A methionine in a loop, next to an arginine and close to a stretch of helical surface, marks this site on an HTH marR-type domain-containing protein from Actinomycetes. A script mutated a 79-residue minibinder against it, building each candidate on the parent sequence, meaning the best design so far. All structures and effects on binding described here were computed rather than measured.

Target sequence: MATSRDLPQDRLAIGQLLVRLLREFRDDLAAPRTAAGYGDIREPHFQIFGNIRMGGVRLTELAERAQLSLAATSGLVNDLAAMGYVTRRPDPVDGRAKLIELTERGRGLMAVAGDRVADMERRWSELVGRKDFAQMTLTMQRLLDELNPKDSRG

Starting binder: MSEEDKKLIKRRANGVAQFLAENVDKSKEEIVKGLSKEYGIDEDFLRENLSIMIMPLQNPNGLEQVEDLMEMELEEARQ

Predicted structure:
């Protein structure tokens, strides 16, 4: 008979579960970037990659999607442009707007990072069981949809 | 683009997200073949673009980027 593990004890509050799992996710994703040749990239750079439409995106839209200030987003874009992962160009339809596009190197980084996430998910699913992991992530998605119903007038 | 096309694109994008979540233990090739079989998405398109789809799905509104890719695949399939 196990001692503390067998007894229903304090479980982490939902806020602590979220904070600790997010930290584990970020730490796992950070570890292999140097080995893949992308060691100059930091976590906020990954966040803006996931918000770039495949045909490009305006800087203001990118900031809104990433939930960052315009200044912070511009700084991250400038870093990524200097590293060769994106280009910043005037929007040919509206010259006052800036259009952010992934380069081929940027798409390569996205692919490597995506493969790392897939590898992490495989490893985490083995820790708790494949069905439980799949159910957990699907349930988390449904919760987010219920908490943040987008006003879709379609 | 027709309303039927928009529904197909959304179904496929949601399908990609769900299939990845349900098959985390599978190889990339197994996932490519499974998605093609279940949703009719071209295998070569998937081989080229599956890894790129995963990062947007880590962010809010990331399904839109997957939808963009499903729209591109649909247009290529109709050439």
């Amino acid at each position: 008979m196990a001692t503390s593990r067998d007894l229903p004890q304090d479980r982490l509050a939902i806020g602590q579960l979220l904070v600790r799992l997010l930290r584990e996710f970020r730490d796992d994703l950070a570890a292999p970037r140097t080995a893949a040749g992308y060691g100059d990239i930091r976590e906020p750079h990954f966040q803006i990659f996931g918000n770039i439409r495949m045909g490009g995106v305006r800087l203001t839209e990118l900031a809104e999607r990433a939930q960052l200030s315009l200044a912070a987003t511009s700084g991250l874009v400038n870093d990524l442009a200097a590293m060769g992962y994106v280009t910043r160009r005037p929007d040919p339809v509206d010259g006052r707007a800036k259009l952010i596009e992934l380069t081929e190197r940027g798409r390569g980084l996205m692919a490597v990072a995506g493969d790392r996430v897939a590898d992490m998910e495989r490893r985490w699913s083995e820790l708790v069981g494949r069905k439980d992991f799949a159910q957990m992530t699907l349930t988390m998605q449904r919760l987010l949809d219920e908490l943040n119903p987008k006003d879709s007038r379609g | 683009m027709s309303e039927e096309d928009k529904k197909l694109i959304k179904r496929r994008a949601n399908g990609v997200a769900q299939f990845l979540a349900e098959n985390v233990d599978k190889s990339k090739e197994e996932i490519v073949k499974g998605l093609s079989k279940e949703y009719g998405i071209d295998e070569d398109f998937l081989r080229e673009n599956l890894s790129i789809m995963i990062m947007p799905l880590q962010n809010p509104n990331g399904l839109e980027q997957v939808e963009d890719l499903m729209e591109m695949e649909l247009e290529e399939a109709r050439q």

## Candidate 1: Gln58 to Arg

With Gln58 changed to Arg, the binder was predicted to bind far worse. Gln58, in the binder's third helix, had rested against target Val117, and the mutant could not be placed reliably on the target. A longer, charged side chain may have been a poor match for that nonpolar contact.

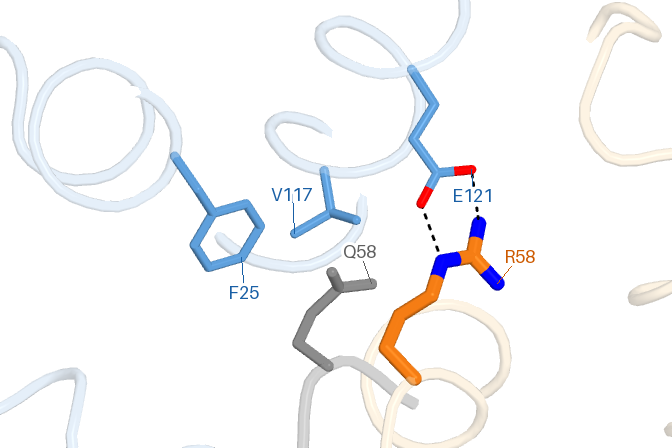
Gln58 to Arg near target Phe25, Val117 and Glu121, with the old side chain gray, the new one orange and target residues blue. The close-ups each come from a single predicted structure, whose polar contacts are dashed; the description keeps to bonds found in a majority of the models.

## Candidate 2: Ile52 to Asp, Asp68 to Met

The modelled interface for Ile52 to Asp with Asp68 to Met was much poorer than the parent's. No dependable binding arrangement emerged. Ile52, in the third helix, had covered target Met110 and Ala111. Asp68, in the fourth, had formed a salt bridge with target Arg53 and a hydrogen bond to the backbone of target Met54. Either putting charge on a greasy patch or removing it from a polar one could have been responsible.

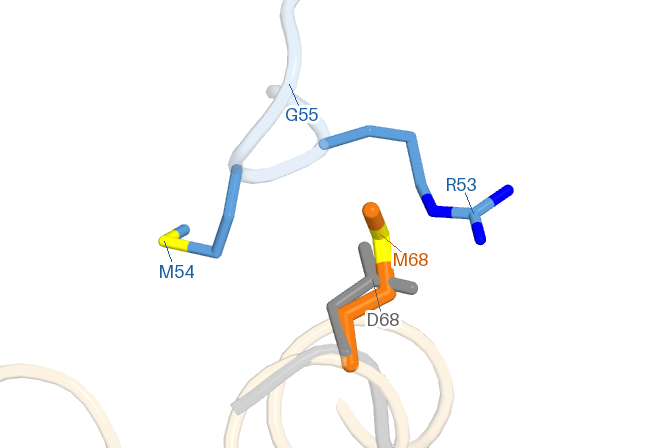
Asp68 to Met, laid onto the parent's pose, beside target Arg53, Met54 and Gly55.

## Candidate 3: Glu64 to Tyr, Leu69 to Ala

When Glu64 to Tyr and Leu69 to Ala were introduced, computed binding weakened sharply. In the parent's fourth helix, Glu64 had lain along target Arg53 and paired with target Arg65, while Leu69 touched target Met54. The mutant, whose placement was uncertain, gave up both a negative charge and nonpolar bulk, and their effects could not be separated.

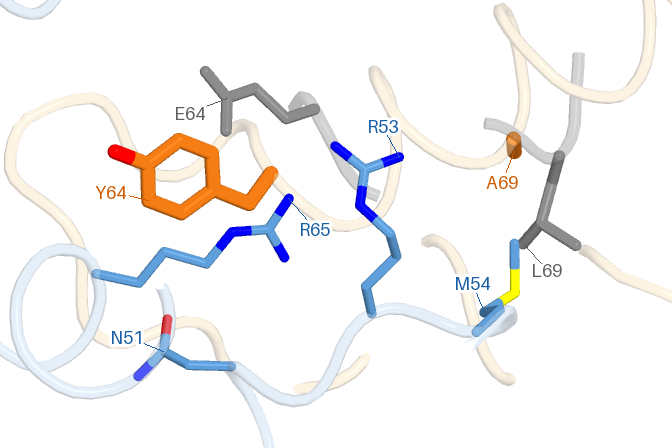
Glu64 to Tyr and Leu69 to Ala with target Asn51, Arg53, Met54 and Arg65.

## Candidate 4: Ser51 to Lys, Asp68 to Gln

Relative to the parent sequence, Ser51 to Lys with Asp68 to Gln was expected to bind far worse. The model found no convincing complex. Ser51, in the third helix, had sat against target Ala111 and hydrogen-bonded to target Asp115. Lys might in principle pair with that aspartate, but needs much more room, and neutral Gln could not reproduce the salt bridge to target Arg53.

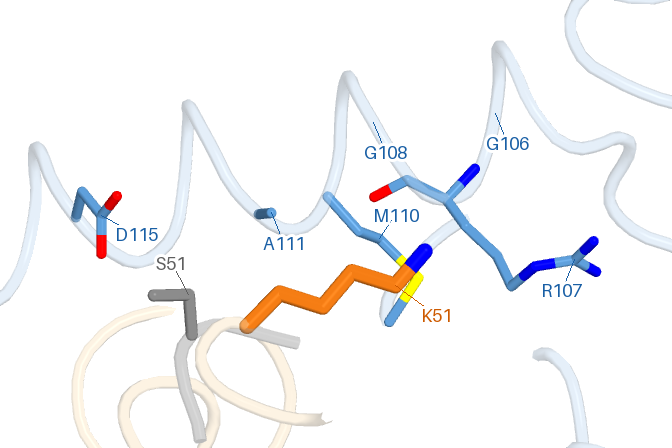
Ser51 to Lys, laid onto the parent's pose, near target Arg107, Met110, Ala111 and Asp115.

## Candidate 5: Ile52 to Arg

Ile52 to Arg seemed to diminish predicted affinity greatly. The contacts with target Met110 and Ala111 gave way to an unresolved binding position. Together with the earlier Asp variant, this suggested that the patch disfavors charge of either sign, though only Arg was tested alone.

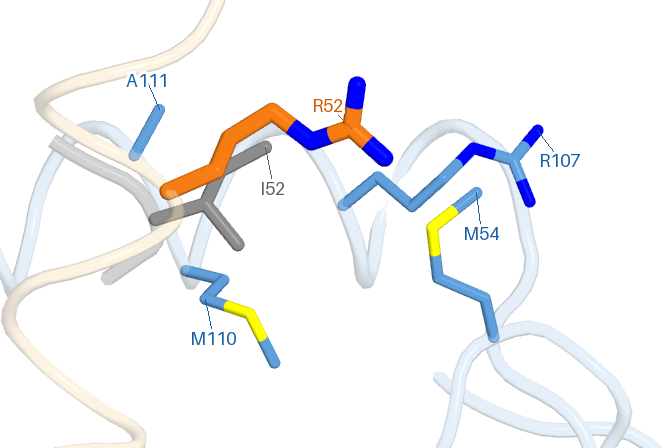
Ile52 to Arg among target Met54, Arg107, Met110 and Ala111.

## Candidate 6: Ser51 to Phe

Given Ser51 to Phe, the binder was predicted to hold the target far less well. It had no trustworthy docked position. Phe cannot supply the hydrogen bond to target Asp115 and, like Lys, is much larger than Ser, so the space beside target Ala111 probably favors a small polar residue.

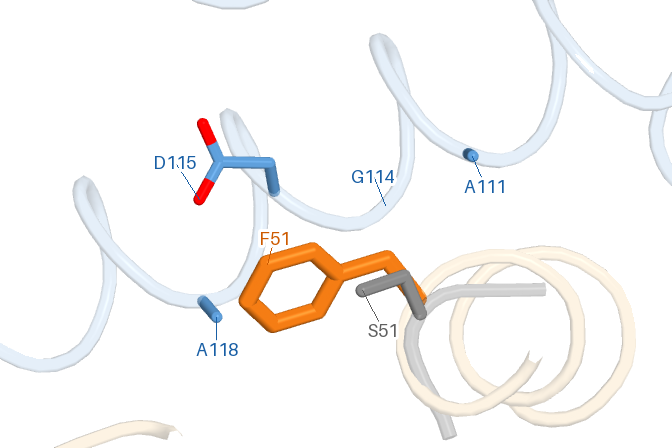
Ser51 to Phe beside target Ala111, Gly114, Asp115 and Ala118.

## Candidate 7: Glu64 to Leu

The computed interface for Glu64 to Leu fell far below that of the parent sequence. The complex could not be modelled with confidence. Leu could offer nonpolar contact to target Arg53 but no salt bridge to target Arg65, so this lone mutation pointed to the importance of the carboxylate.

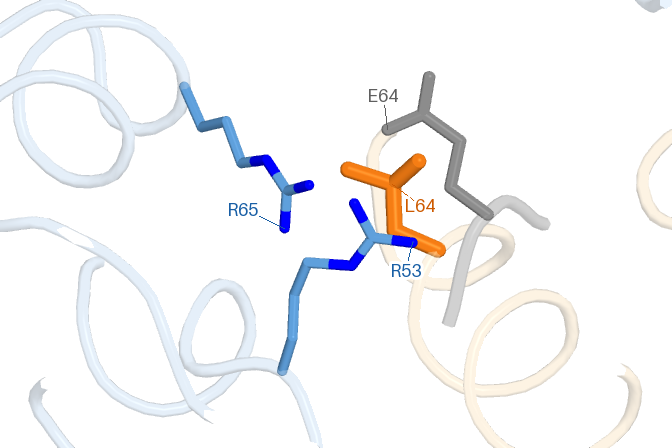
Glu64 to Leu beside target Arg53 and Arg65.

## Candidate 8: Pro60 to Arg, Glu64 to Arg

Introducing Pro60 to Arg and Glu64 to Arg weakened predicted binding severely. Pro60, in a binder loop, had only grazed target Asn51, whereas Glu64 had faced target Arg53 and Arg65. Repulsion between arginines was a plausible cause, but without a reliable structure a change in loop shape could not be excluded.

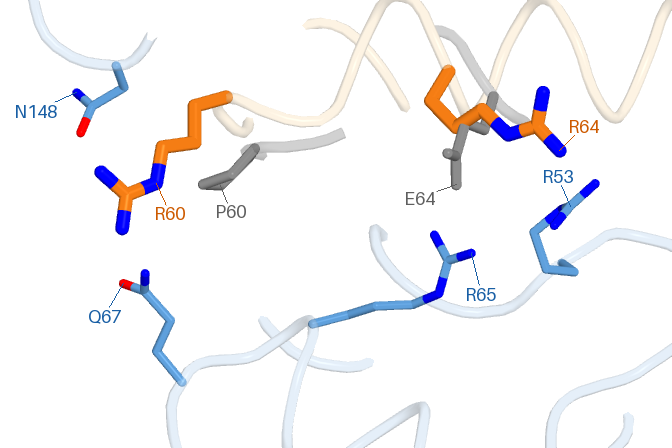
Pro60 to Arg and Glu64 to Arg, laid onto the parent's pose, with target Arg53, Arg65, Gln67 and Asn148.

## Candidate 9: Ile52 to Asp, Asp68 to Trp

Compared with the parent, Ile52 to Asp with Asp68 to Trp was expected to bind much more weakly. Its position on the target was again unclear. Asp brought charge to the spot facing target Met110, while Trp replaced the acidic partner of target Arg53 with a bulky ring. Either could have sufficed.

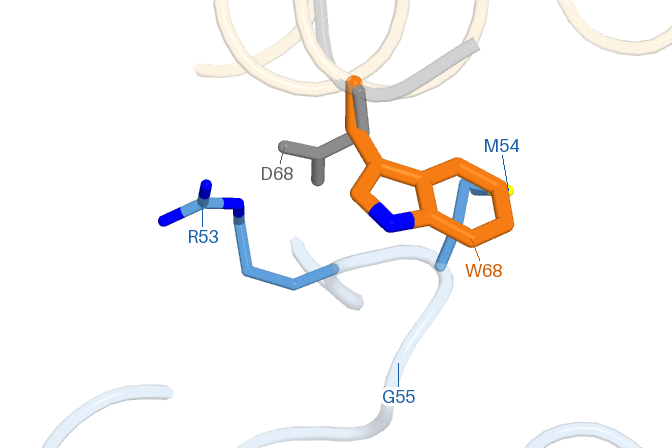
Asp68 to Trp, laid onto the parent's pose, near target Arg53, Met54 and Gly55.

## Candidate 10: Gln18 to Glu, Glu64 to Asn

Gln18 to Glu with Glu64 to Asn appeared to lower computed affinity drastically. No credible complex was obtained. Gln18, in the first helix, had made no lasting target contact, so the likelier cause was the shorter, neutral Asn. Every tested replacement of Glu64 removed the negative charge facing target Arg65.

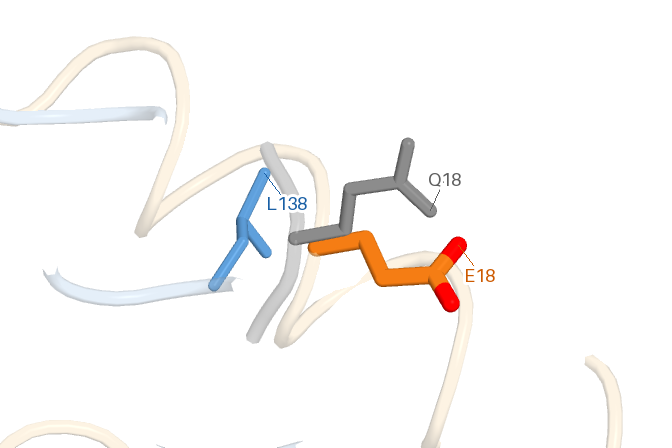
Gln18 to Glu, laid onto the parent's pose, with target Leu138.

## Candidate 11: Glu22 to Asp, Leu63 to Phe

With Glu22 to Asp and Leu63 to Phe, the binder was predicted to bind better, and this became the parent sequence. Neither position, in the first and fourth helices respectively, touched the target consistently before or after. Elsewhere, binder Asn61 gained hydrogen bonds to target Asn51 and the backbone of target Arg65. Binder Gln65 traded a backbone hydrogen bond with target Gly50 for one with Phe49 and left Arg53, while binder Met55 lost contact with target Met110. Any benefit was presumably indirect and could not be assigned to one mutation.

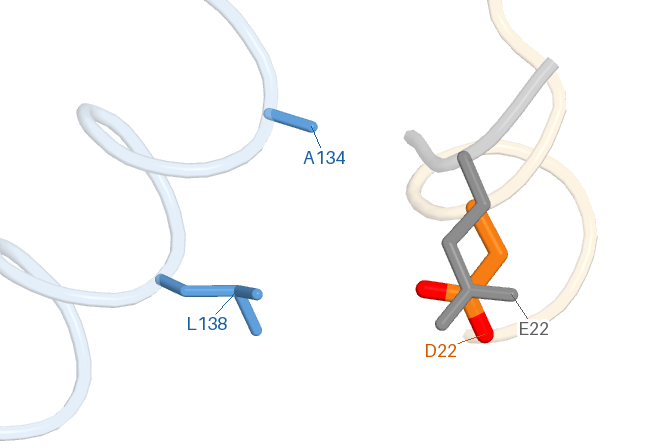
Glu22 to Asp with target Ala134 and Leu138.

## Candidate 12: Asn59 to Phe

The modelled interface for Asn59 to Phe was better than the parent's, and the mutation was carried forward. Asn59, in the loop after the third helix, had only brushed target Gly50. Phe settled against both Gly50 and target Phe46, probably because glycine leaves room for a ring to approach the aromatic neighbor. The gain came even though binder Lys26 moved near the like-charged target Arg130.

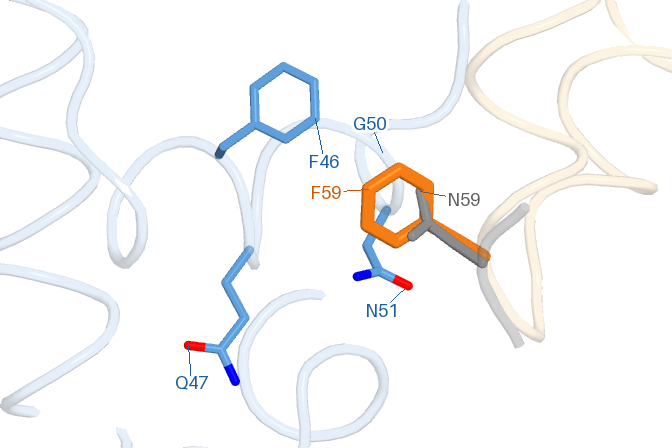
Asn59 to Phe beside target Phe46, Gln47, Gly50 and Asn51.

## Candidate 13: Lys10 to His, Asp68 to Val

When Lys10 to His and Asp68 to Val were introduced, predicted binding dropped steeply. Position 10, in the first helix, stayed off the interface. Val68 still touched target Arg53 and Met54, but the salt bridge and backbone hydrogen bond were gone. Binder Glu64 also slipped off target Arg53, and a new hydrogen bond from binder Asn49 to target Arg107 did not compensate. Losing the carboxylate was the likely cause, although Asp68 was never mutated alone.

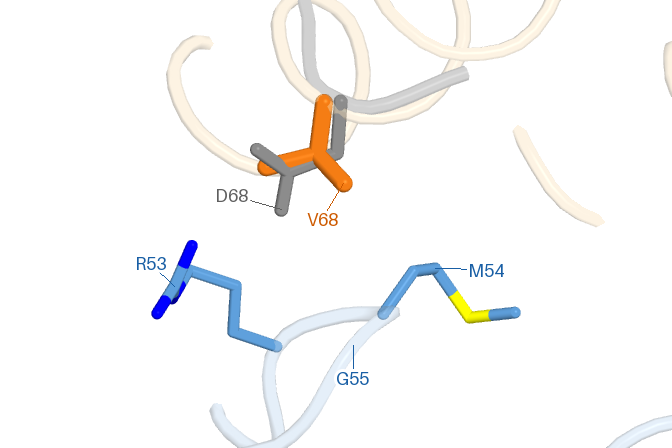
Asp68 to Val beside target Arg53, Met54 and Gly55.

## Candidate 14: Ile52 to Met, Pro56 to Leu

Relative to the parent sequence, Ile52 to Met with Pro56 to Leu was expected to bind far better, and both were kept. Ile52 had been touching target Ala111, whereas Met reached target Arg107 and Met110. Position 56, also in the third helix, switched from target Met110 to Met54. Binder Phe59 added contacts with target Phe49 and Met110, and binder Lys28 formed a salt bridge with target Asp115. Flexible nonpolar side chains probably filled this surface more fully, and removing proline may have eased the helix, but the two mutations shared the credit.

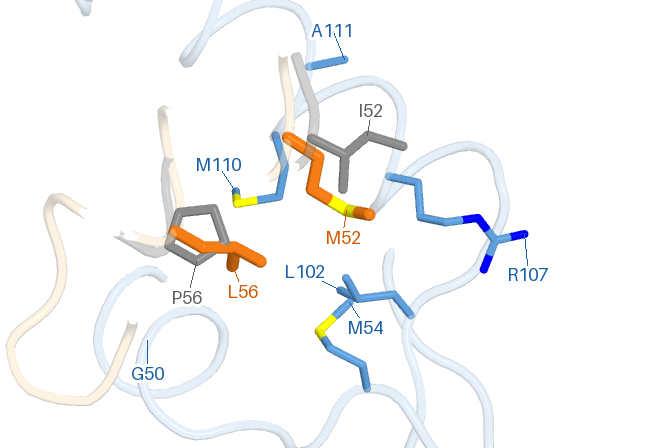
Ile52 to Met and Pro56 to Leu among target Gly50, Met54, Leu102, Arg107, Met110 and Ala111.

## Candidate 15: Ile54 to Ala, Phe63 to Leu

Ile54 to Ala with Phe63 to Leu seemed to leave predicted affinity intact, and the parent was retained. In the third helix, Ala54 kept the contact with target Gly114 but lost Val117, while position 63 remained away from the target. Neither large side chain appeared essential here, unless opposing effects cancelled.

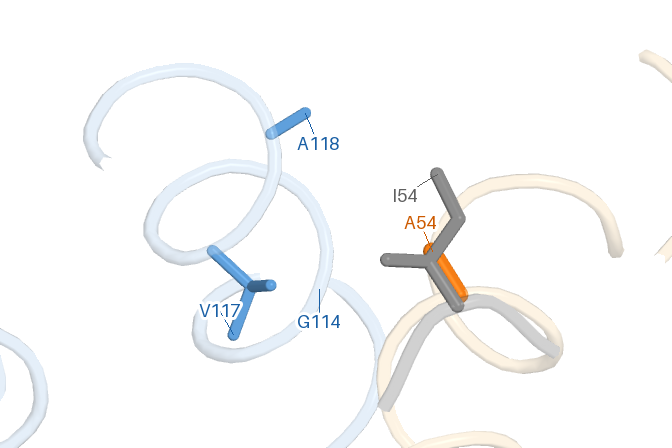
Ile54 to Ala facing target Gly114, Val117 and Ala118.

## Candidate 16: Gln65 to Leu, Glu73 to Asp

Given Gln65 to Leu and Glu73 to Asp, both in the fourth helix, the binder was predicted to bind about as well as before, so neither was adopted. Gln65 had hydrogen-bonded to the backbone of target Phe49 and Ile52 and touched Met54. Leu instead nestled against target Gly50, Ile52, Arg53 and Met54, while binder Phe59 and Met72 lost some contacts. Position 73 had no steady target partner. Nonpolar contact may have roughly offset the missing hydrogen bonds.

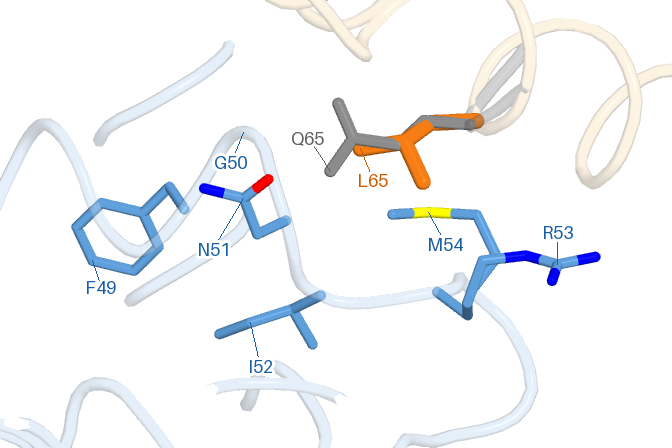
Gln65 to Leu along the target stretch from Phe49 to Met54.

## Candidate 17: Asp25 to Phe

The computed interface for Asp25 to Phe was about equal to the parent's, and the mutation was not kept. Asp25, in the loop after the first helix, had formed a salt bridge with target Arg130. Phe lay against target Arg122, Ser125 and Arg130, and binder Val24 also reached Arg122. Broader surface contact apparently stood in for the charge pair.

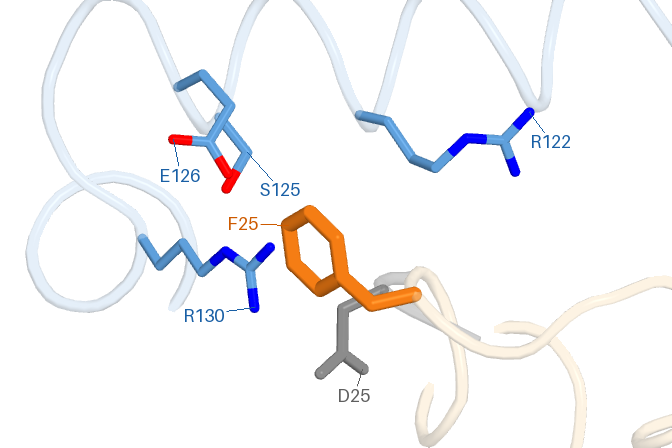
Asp25 to Phe near target Arg122, Ser125, Glu126 and Arg130.

## What the target favors

The best design was candidate 14, predicted to bind far better than the start, with a confidently modelled interface. It carried Glu22 to Asp, Ile52 to Met, Pro56 to Leu, Asn59 to Phe and Leu63 to Phe.

Final binder: MSEEDKKLIKRRANGVAQFLADNVDKSKEEIVKGLSKEYGIDEDFLRENLSMMIMLLQFPNGFEQVEDLMEMELEEARQ

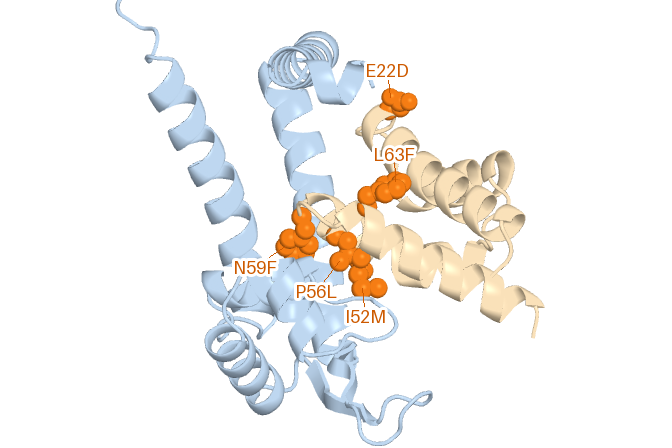
The final complex, with the target pale blue, the binder pale orange and side chains that differ from the start as orange spheres.

The predictions favored a nonpolar center. Binder Met52 and Met55 covered target Met110, an aromatic ring at binder position 59 met target Phe46, Phe49 and Gly50, and binder Leu56, Leu69 and Met72 gathered around target Met54. Beside this, they favored acidic residues at binder positions 64 and 68, facing target Arg53 and Arg65, and a small hydrogen-bonding Ser51 next to target Asp115. Binder positions 25, 54, 63 and 65 tolerated the alternatives tried.

The changes to avoid, on these predictions, were bulk at binder position 51, charge at 52, Arg at 58, and loss of the carboxylate at 64 or, less certainly, at 68.